# Fitting a two-helix minibinder to a Retrotrans_gag domain protein

A surface that mixes greasy and polar side chains poses an awkward problem: a binder has to cover the hydrocarbon without stranding polar groups away from water. This site, on a Retrotrans_gag domain-containing protein from Echinostoma caproni, offered such a mixture across its helices and loops.

Target sequence: MDTWNLEILDIHSNSRYVEDYLERFEIWCLTRKSLDAEKKTAHFLSAVWKEAYVLIKHLAFPESPIQLKYEELKDLLLKHFQSVNFEATERAKFHCLACDPNQSVRDFILQLQTQAAHCNFKNQLQTQLRNKLIAGINCSELQQQLLLIPNCTFQTVKVICEKYQDVSVAAREEPKVLFSHNRGSALEAQQTRQFKSVNTKL

Starting binder: GPEDEAEKPLKKLQKKMEKLILKLIEMLREAQKEAEEENEDDDDDDDDELEERSEELEEFFIRLLEKLVDMFERRRERILRRARQ

Co-folded model of the target and the binder:
């Protein structure tokens, strides 16, 4: 039940597994007589096997792993696996976001952008923001229309959602109005002219 | 108050503007779809040209949307002024 019987450190696992592995190695070390720091490092590096050694070598660069104390090797591994686990957790949080009925679109967009900053989406950032904004908005009629636009950017979807809500909120914020006459017909004609101009230019 | 007198015309304006914004979105969709069909025929596989043309269409559409919202704001103000008289 000595060094050769320790399991290989599986570097494709999660941070909990790595923490557990390191704890078990440290307990094994407590059972060894006269285990000094150099022997502890040597035992650890020989126990973790080939793939884990290659990872450790990369993380320790420019130093060689044998030049580090076990505690330094442990810290490198834990930071690495915590970084990977953090990114996956923050991506899961991002994908669960949706615009609440009482939440403004601007607040939702800010929430998306803030959470996405933790996700390391890299060159997929704009695509992830666009898709989540469309999927999470709380207006199904607008959502249905946005879903049909091919290759629309996040910035365009953002502006559309903001302007649509500005129009909707402005009418709702007015006090109750007892005005019975409908003044929309003249404005409708003006908007129809503008709509035809837009259609011609597109 | 005068805001009470403006309620029905403001709600009608708001609903008409929402429909116009949705119509502009439909127009953007059709323009992007037509742009994709034209690129398939040229098939030089220049993603930069397709992306630039798509961005130009979006910028033009955004300018139209901003003008439409400006028109809404001016009409809203006129309705509110009339209600105060």
């Amino acid at each position: 039940m000595d060094t050769w019987n320790l399991e290989i450190l599986d570097i494709h696992s999660n941070s909990r597994y790595v923490e557990d592995y390191l704890e078990r190695f440290e307990i094994w070390c407590l059972t060894r007589k006269s285990l000094d720091a150099e022997k502890k490092t040597a035992h650890f590096l020989s126990a973790v096997w080939k793939e884990a050694y290659v990872l450790i070598k990369h993380l320790a660069f420019p130093e060689s792993p044998i030049q580090l104390k076990y505690e330094e090797l442990k810290d490198l591994l834990l930071k690495h696996f915590q970084s990977v686990n953090f990114e996956a957790t923050e991506r899961a949080k991002f994908h669960c976001l949706a615009c609440d009925p009482n939440q403004s679109v601007r607040d939702f967009i800010l929430q998306l952008q803030t959470q996405a900053a933790h996700c390391n989406f890299k060159n997929q950032l704009q695509t992830q923001l666009r898709n989540k904004l469309i999927a999470g908005i709380n207006c199904s009629e607008l959502q249905q229309q946005l879903l049909l636009i091919p290759n629309c950017t996040f910035q365009t979807v953002k502006v559309i959602c903001e302007k649509y809500q500005d129009v909707s909120v402005a009418a709702r914020e007015e006090p109750k109005v007892l005005f019975s006459h409908n003044r929309g017909s003249a404005l409708e004609a003006q908007q129809t002219r503008q709509f035809k101009s837009v259609n011609t230019k597109l | 108050g005068p805001e009470d007198e403006a309620e029905k015309p403001l709600k009608k304006l708001q609903k008409k503007m929402e429909k116009l914004i949705l119509k502009l979105i439909e127009m953007l969709r059709e323009a992007q779809k037509e742009a994709e069909e034209e690129n398939e025929d040229d098939d030089d596989d220049d993603d930069d040209e397709l992306e630039e043309r798509s961005e130009e269409l979006e910028e033009f559409f955004i300018r139209l949307l901003e003008k439409l919202v400006d028109m809404f704001e001016r009409r809203r103000e006129r309705i509110l002024r009339r209600a105060r008289q």

Every structure and binding change here came from a computer model judging predicted interfaces, with nothing measured. Each round applied two swaps to the running best. Residues numbered up to 85 belong to the binder, and all higher numbers to the target.

## Round 1: Q to R at position 14, E to D at position 26

On the binder's first helix, Q14 rested against the target's V167 and S168, while E26 only grazed Q145. The pair was computed to be favorable and became the running best.

The binder shifted, with R14 lying against S168 and A171 and D26 still skimming Q145. Arginine's longer reach may have helped, though neither swap was tested alone.

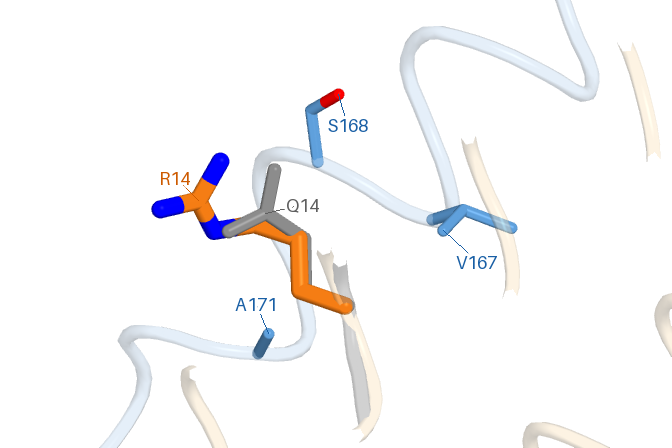
Q to R at position 14 near V167, S168 and A171, with the old side chain gray, the new one orange and target residues blue. Throughout, dashed lines are the polar contacts of just the one model drawn; the discussion ignores those that don't recur across predictions.

## Round 2: E to L at position 18, Q to N at position 32

E18 lay against Y164 and hydrogen-bonded to S168. Farther along the first helix, Q32 brushed I149, P150 and N151. Predicted affinity was higher, and both swaps were carried forward.

L18 gave up the hydrogen bond but touched both Y164 and V167, while N32 stayed peripheral. An aromatic ring and a valine plausibly made better neighbors for hydrocarbon than for a carboxylate.

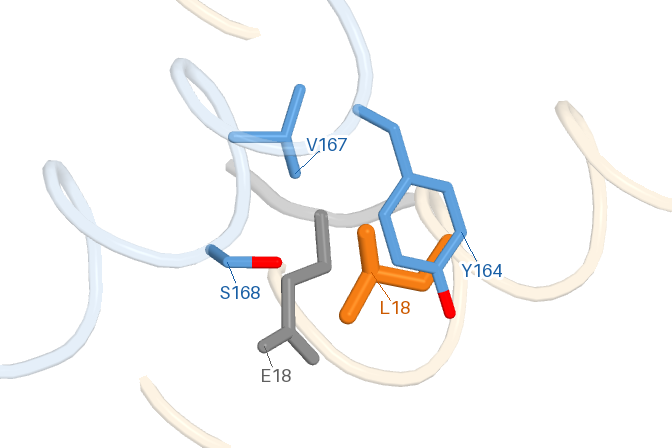
E to L at position 18, with Y164, V167 and S168.

## Round 3: M to A at position 71, R to F at position 84

Neither M71 nor R84, both on the second helix, had a steady target partner. The calculation saw little difference, so the running best stood.

A71 met L202, and F84 met P175 and F179. These extra nonpolar contacts, outside the main site, brought no evident gain.

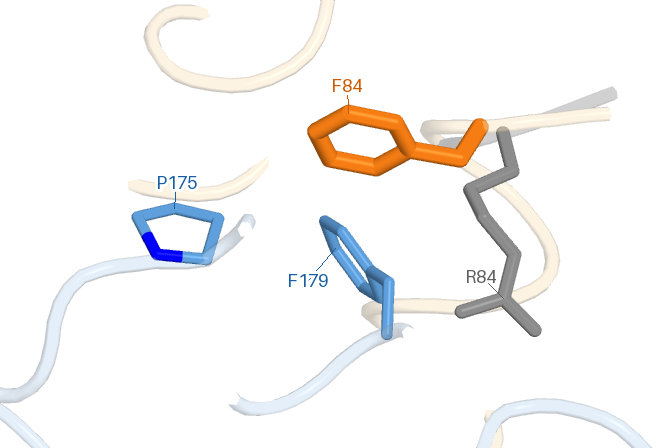
R to F at position 84, with P175 and F179.

## Round 4: L to M at position 65, R to K at position 74

L65 nestled against V159, I160 and K163, whereas R74 had no lasting contact. This variant ranked lower and was dropped.

M65 retained only K163, and K74 remained unengaged. The likelier cause was position 65, where branched leucine seemed to cover the two greasy residues better than slender, flexible methionine.

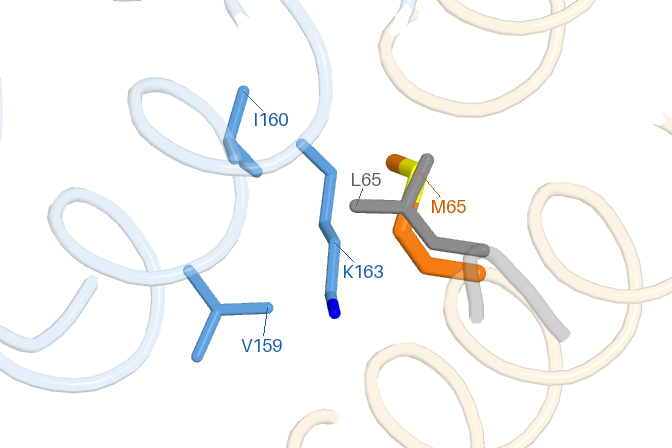
L to M at position 65, with V159, I160 and K163.

## Round 5: P to Q at position 9, I to V at position 25

P9 made no steady contact, while I25 touched Q145, I149 and I160. The calculation favored the pair, which became the new running best.

V25 kept only I160, and Q9 found no partner, so the contacts did not explain the gain. Removing proline may have steadied the first helix, or the smaller valine may have let it settle differently.

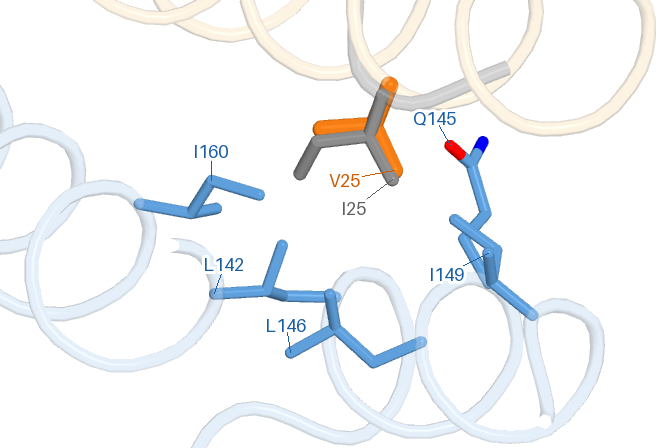
I to V at position 25, with L142, Q145, L146, I149 and I160.

## Round 6: E to K at position 3, E to L at position 7

E3 and E7, near the start of the first helix, had no regular hold on the target. The swaps were predicted to be tolerated, without a gain, and were not kept.

Both new residues reached L178 and F179, K3 hydrogen-bonded to the L178 backbone, and R14 formed a salt bridge with E174. However, L18 lost S168 and I21 lost V167, perhaps offsetting those additions.

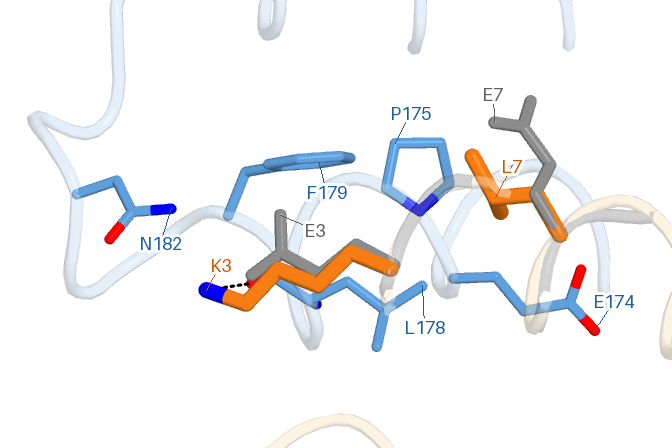
E to L at position 7 and E to K at position 3, with E174, P175, L178, F179 and N182.

## Round 7: F to W at position 72, L to I at position 80

F72 covered V167 and A170, and L80 had no consistent partner. Predicted affinity was essentially unchanged, leaving the running best in place.

W72 covered the same two residues, while I80 just brushed V177. The patch apparently accepted either aromatic ring.

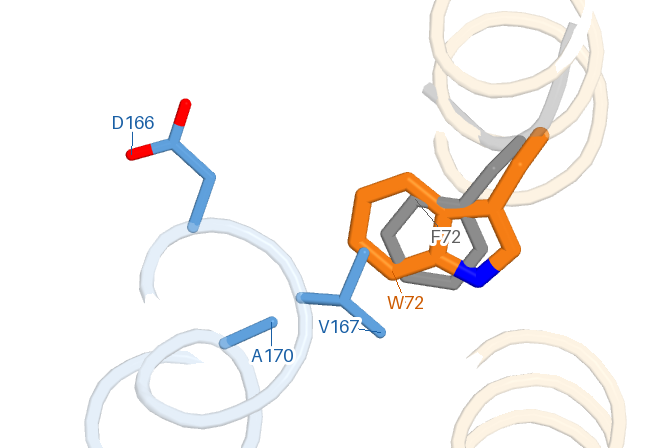
F to W at position 72, with D166, V167 and A170.

## Round 8: F to Y at position 60, L to F at position 68

Both F60 and L68 sat on the second helix without steadily touching the target. The variant ranked level with the running best and was set aside.

Y60 and F68 stayed out of the interface too, which probably explained the indifference.

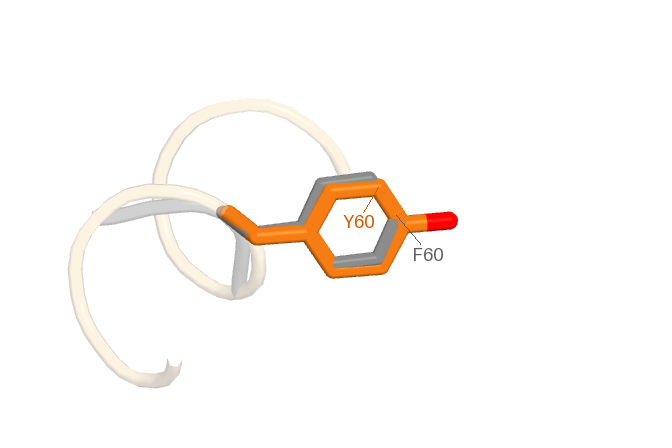
F to Y at position 60, with no target residue close enough to draw.

## Round 9: I to V at position 62, L to M at position 64

I62 leaned on T156, while L64 had no stable contact. The pair was computed to be neutral and was not adopted.

V62 only skimmed T156 and V159, and M64 engaged nothing. Isoleucine's extra carbon seemed to contribute little here.

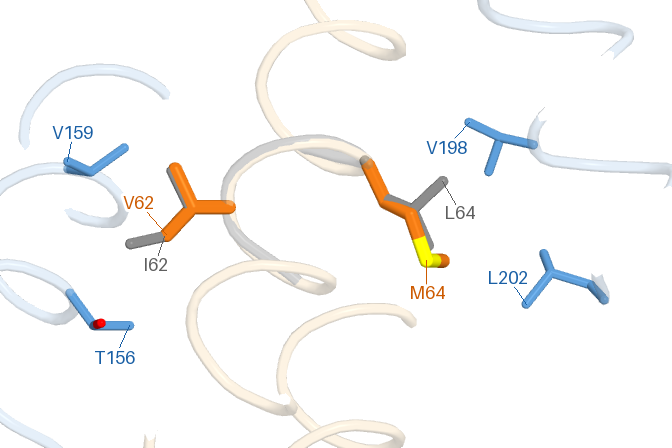
L to M at position 64 and I to V at position 62, with T156, V159, V198 and L202.

## Round 10: L to A at position 18, F to Q at position 60

L18 now spanned Y164, V167 and S168, and F60 remained outside the interface. The calculation had no preference, so the running best was retained.

A18 touched only Y164, and Q60 had no partner. In the shifted pose, R14 hydrogen-bonded to the backbone of D166, V167 and V169, possibly compensating. Leucine's bulk therefore looked dispensable in this pairing.

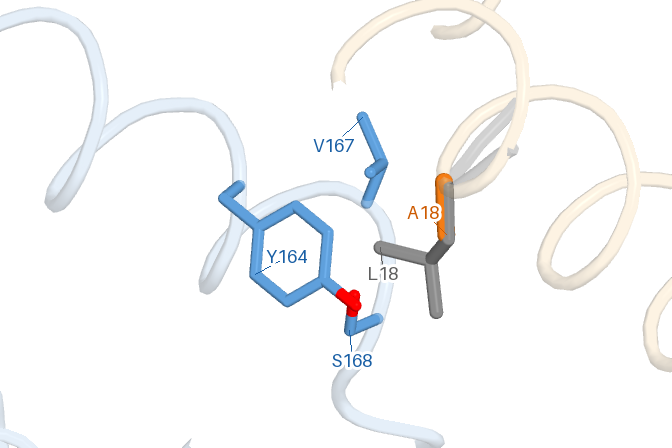
L to A at position 18, with Y164, V167 and S168.

## Round 11: L to I at position 28, F to L at position 61

L28 lightly brushed I149, C152 and T156, while F61 pressed against T156 and I160. These swaps were disfavored by the calculation and discarded.

I28 engaged I149, but L61 had no steady contact, and F72 lost A170. Leucine was probably too short to replace the ring across T156 and I160, although the swap at 28 may have contributed.

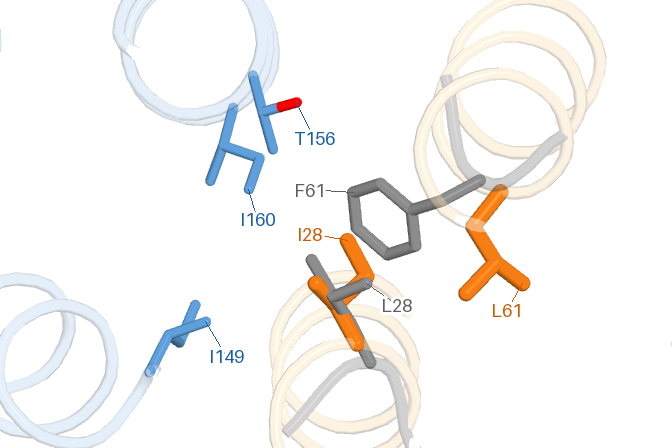
L to I at position 28 and F to L at position 61, with I149, T156 and I160.

## Round 12: V to D at position 69, R to E at position 84

V69 sat against K163 and V167, and R84 had no steady partner. The combination was predicted to be severely damaging and was rejected.

D69 formed a salt bridge with K163 but lost V167, while nearby L65 lost V159 and K163. E84 stayed unengaged. The salt bridge likely could not repay the cost of pushing a charge into a greasy cluster.

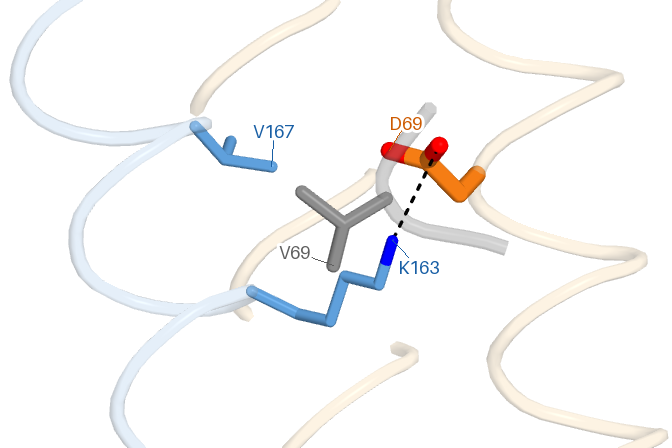
V to D at position 69, with K163 and V167.

## Round 13: L to R at position 22, I to V at position 62

L22 touched E141, L142 and Y164, and I62 rested on T156. Predicted affinity held about steady, and neither swap was kept.

R22 lay along Q145 and Y164 and hydrogen-bonded to Y164, while its backbone bonded to Q145. V62 again made only glancing contact. Polar bonds apparently stood in for leucine's packing at this mixed patch.

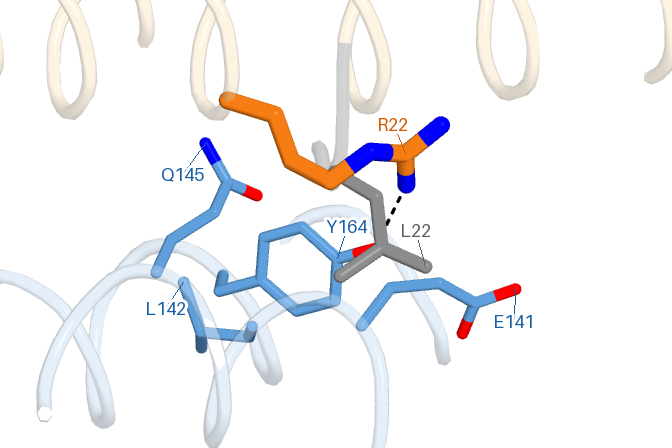
L to R at position 22, with E141, L142, Q145 and Y164.

## Round 14: R to F at position 29, E to M at position 58

R29 lay across L148 and I149. On the second helix, E58 hydrogen-bonded to the side chains of T153 and T156 and to the T153 backbone. The pair was computed to be unfavorable and was left behind.

F29 kept the same partners, while M58 touched C152 and T156 without any of those bonds. Losing the carboxylate's fit to the threonines was the more plausible cause.

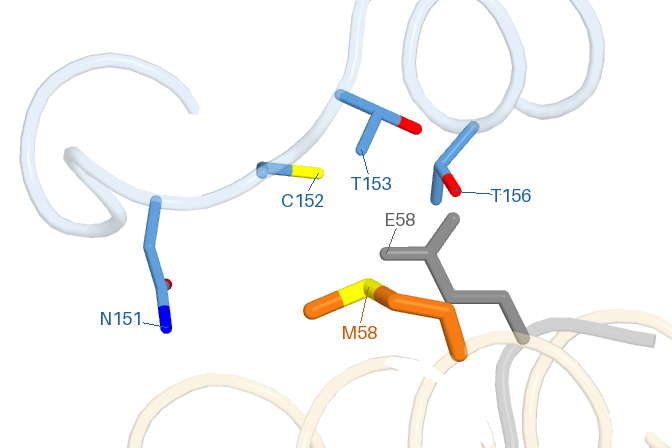
E to M at position 58, with N151, C152, T153 and T156.

## Round 15: L to E at position 18, L to I at position 24

L18 contacted Y164, V167 and S168, while L24 had no steady contact. The variant ranked lower, so the running best stayed.

E18 regained its hydrogen bond to S168 but lost V167, and F61 slipped off T156 and I160. I24 remained unengaged. Together with rounds 2 and 10, this suggested that avoiding glutamate at 18 mattered more than having a large side chain there.

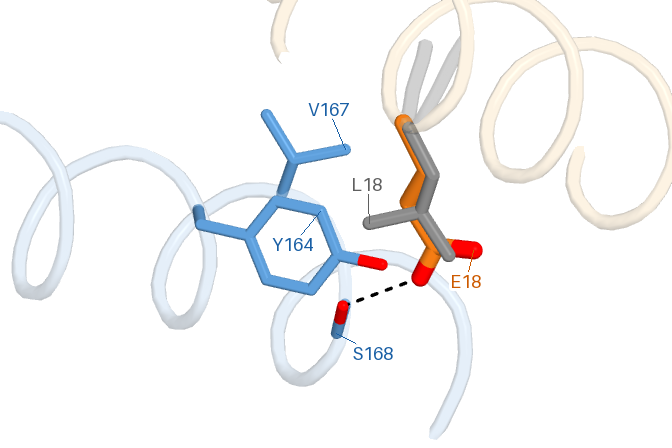
L to E at position 18, with Y164, V167 and S168.

## The final design and what this target wants

The overall best emerged in round 5 and ranked far higher than the start in the calculation. It carried Q9, R14, L18, V25, D26 and N32.

Final binder: GPEDEAEKQLKKLRKKMLKLILKLVDMLREANKEAEEENEDDDDDDDDELEERSEELEEFFIRLLEKLVDMFERRRERILRRARQ

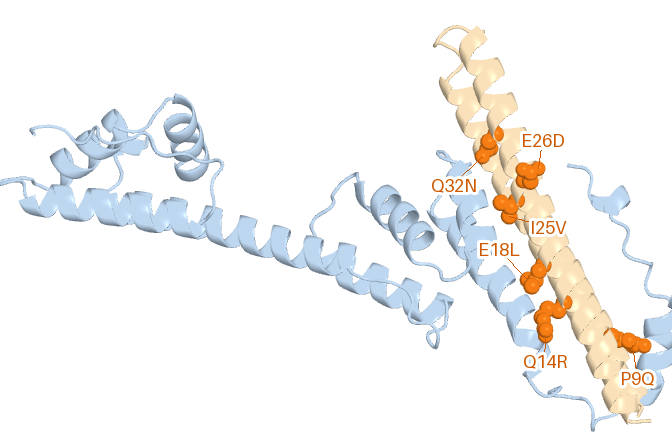
The final complex, with the target pale blue, the binder pale orange and changed side chains as orange spheres.

The predictions favored a largely nonpolar face over the target's V159, I160, Y164 and V167. On the second helix, that meant an aromatic ring at 61, leucine at 65 and uncharged valine at 69, with either phenylalanine or tryptophan at 72. On the first, it meant leucine or alanine at 18 and a compact valine at 25, alongside I21 and with R14 nearby. Position 22 accepted leucine or arginine.

They also favored a polar anchor, with E58 bonding to T153 and T156. Variants that removed it, replaced F61 with leucine or L65 with methionine, or put an acid at 18 or especially 69 fared worse in the model. Extra contacts from the binder's ends earned no predicted gain. Because every swap came paired, these preferences remained inferences.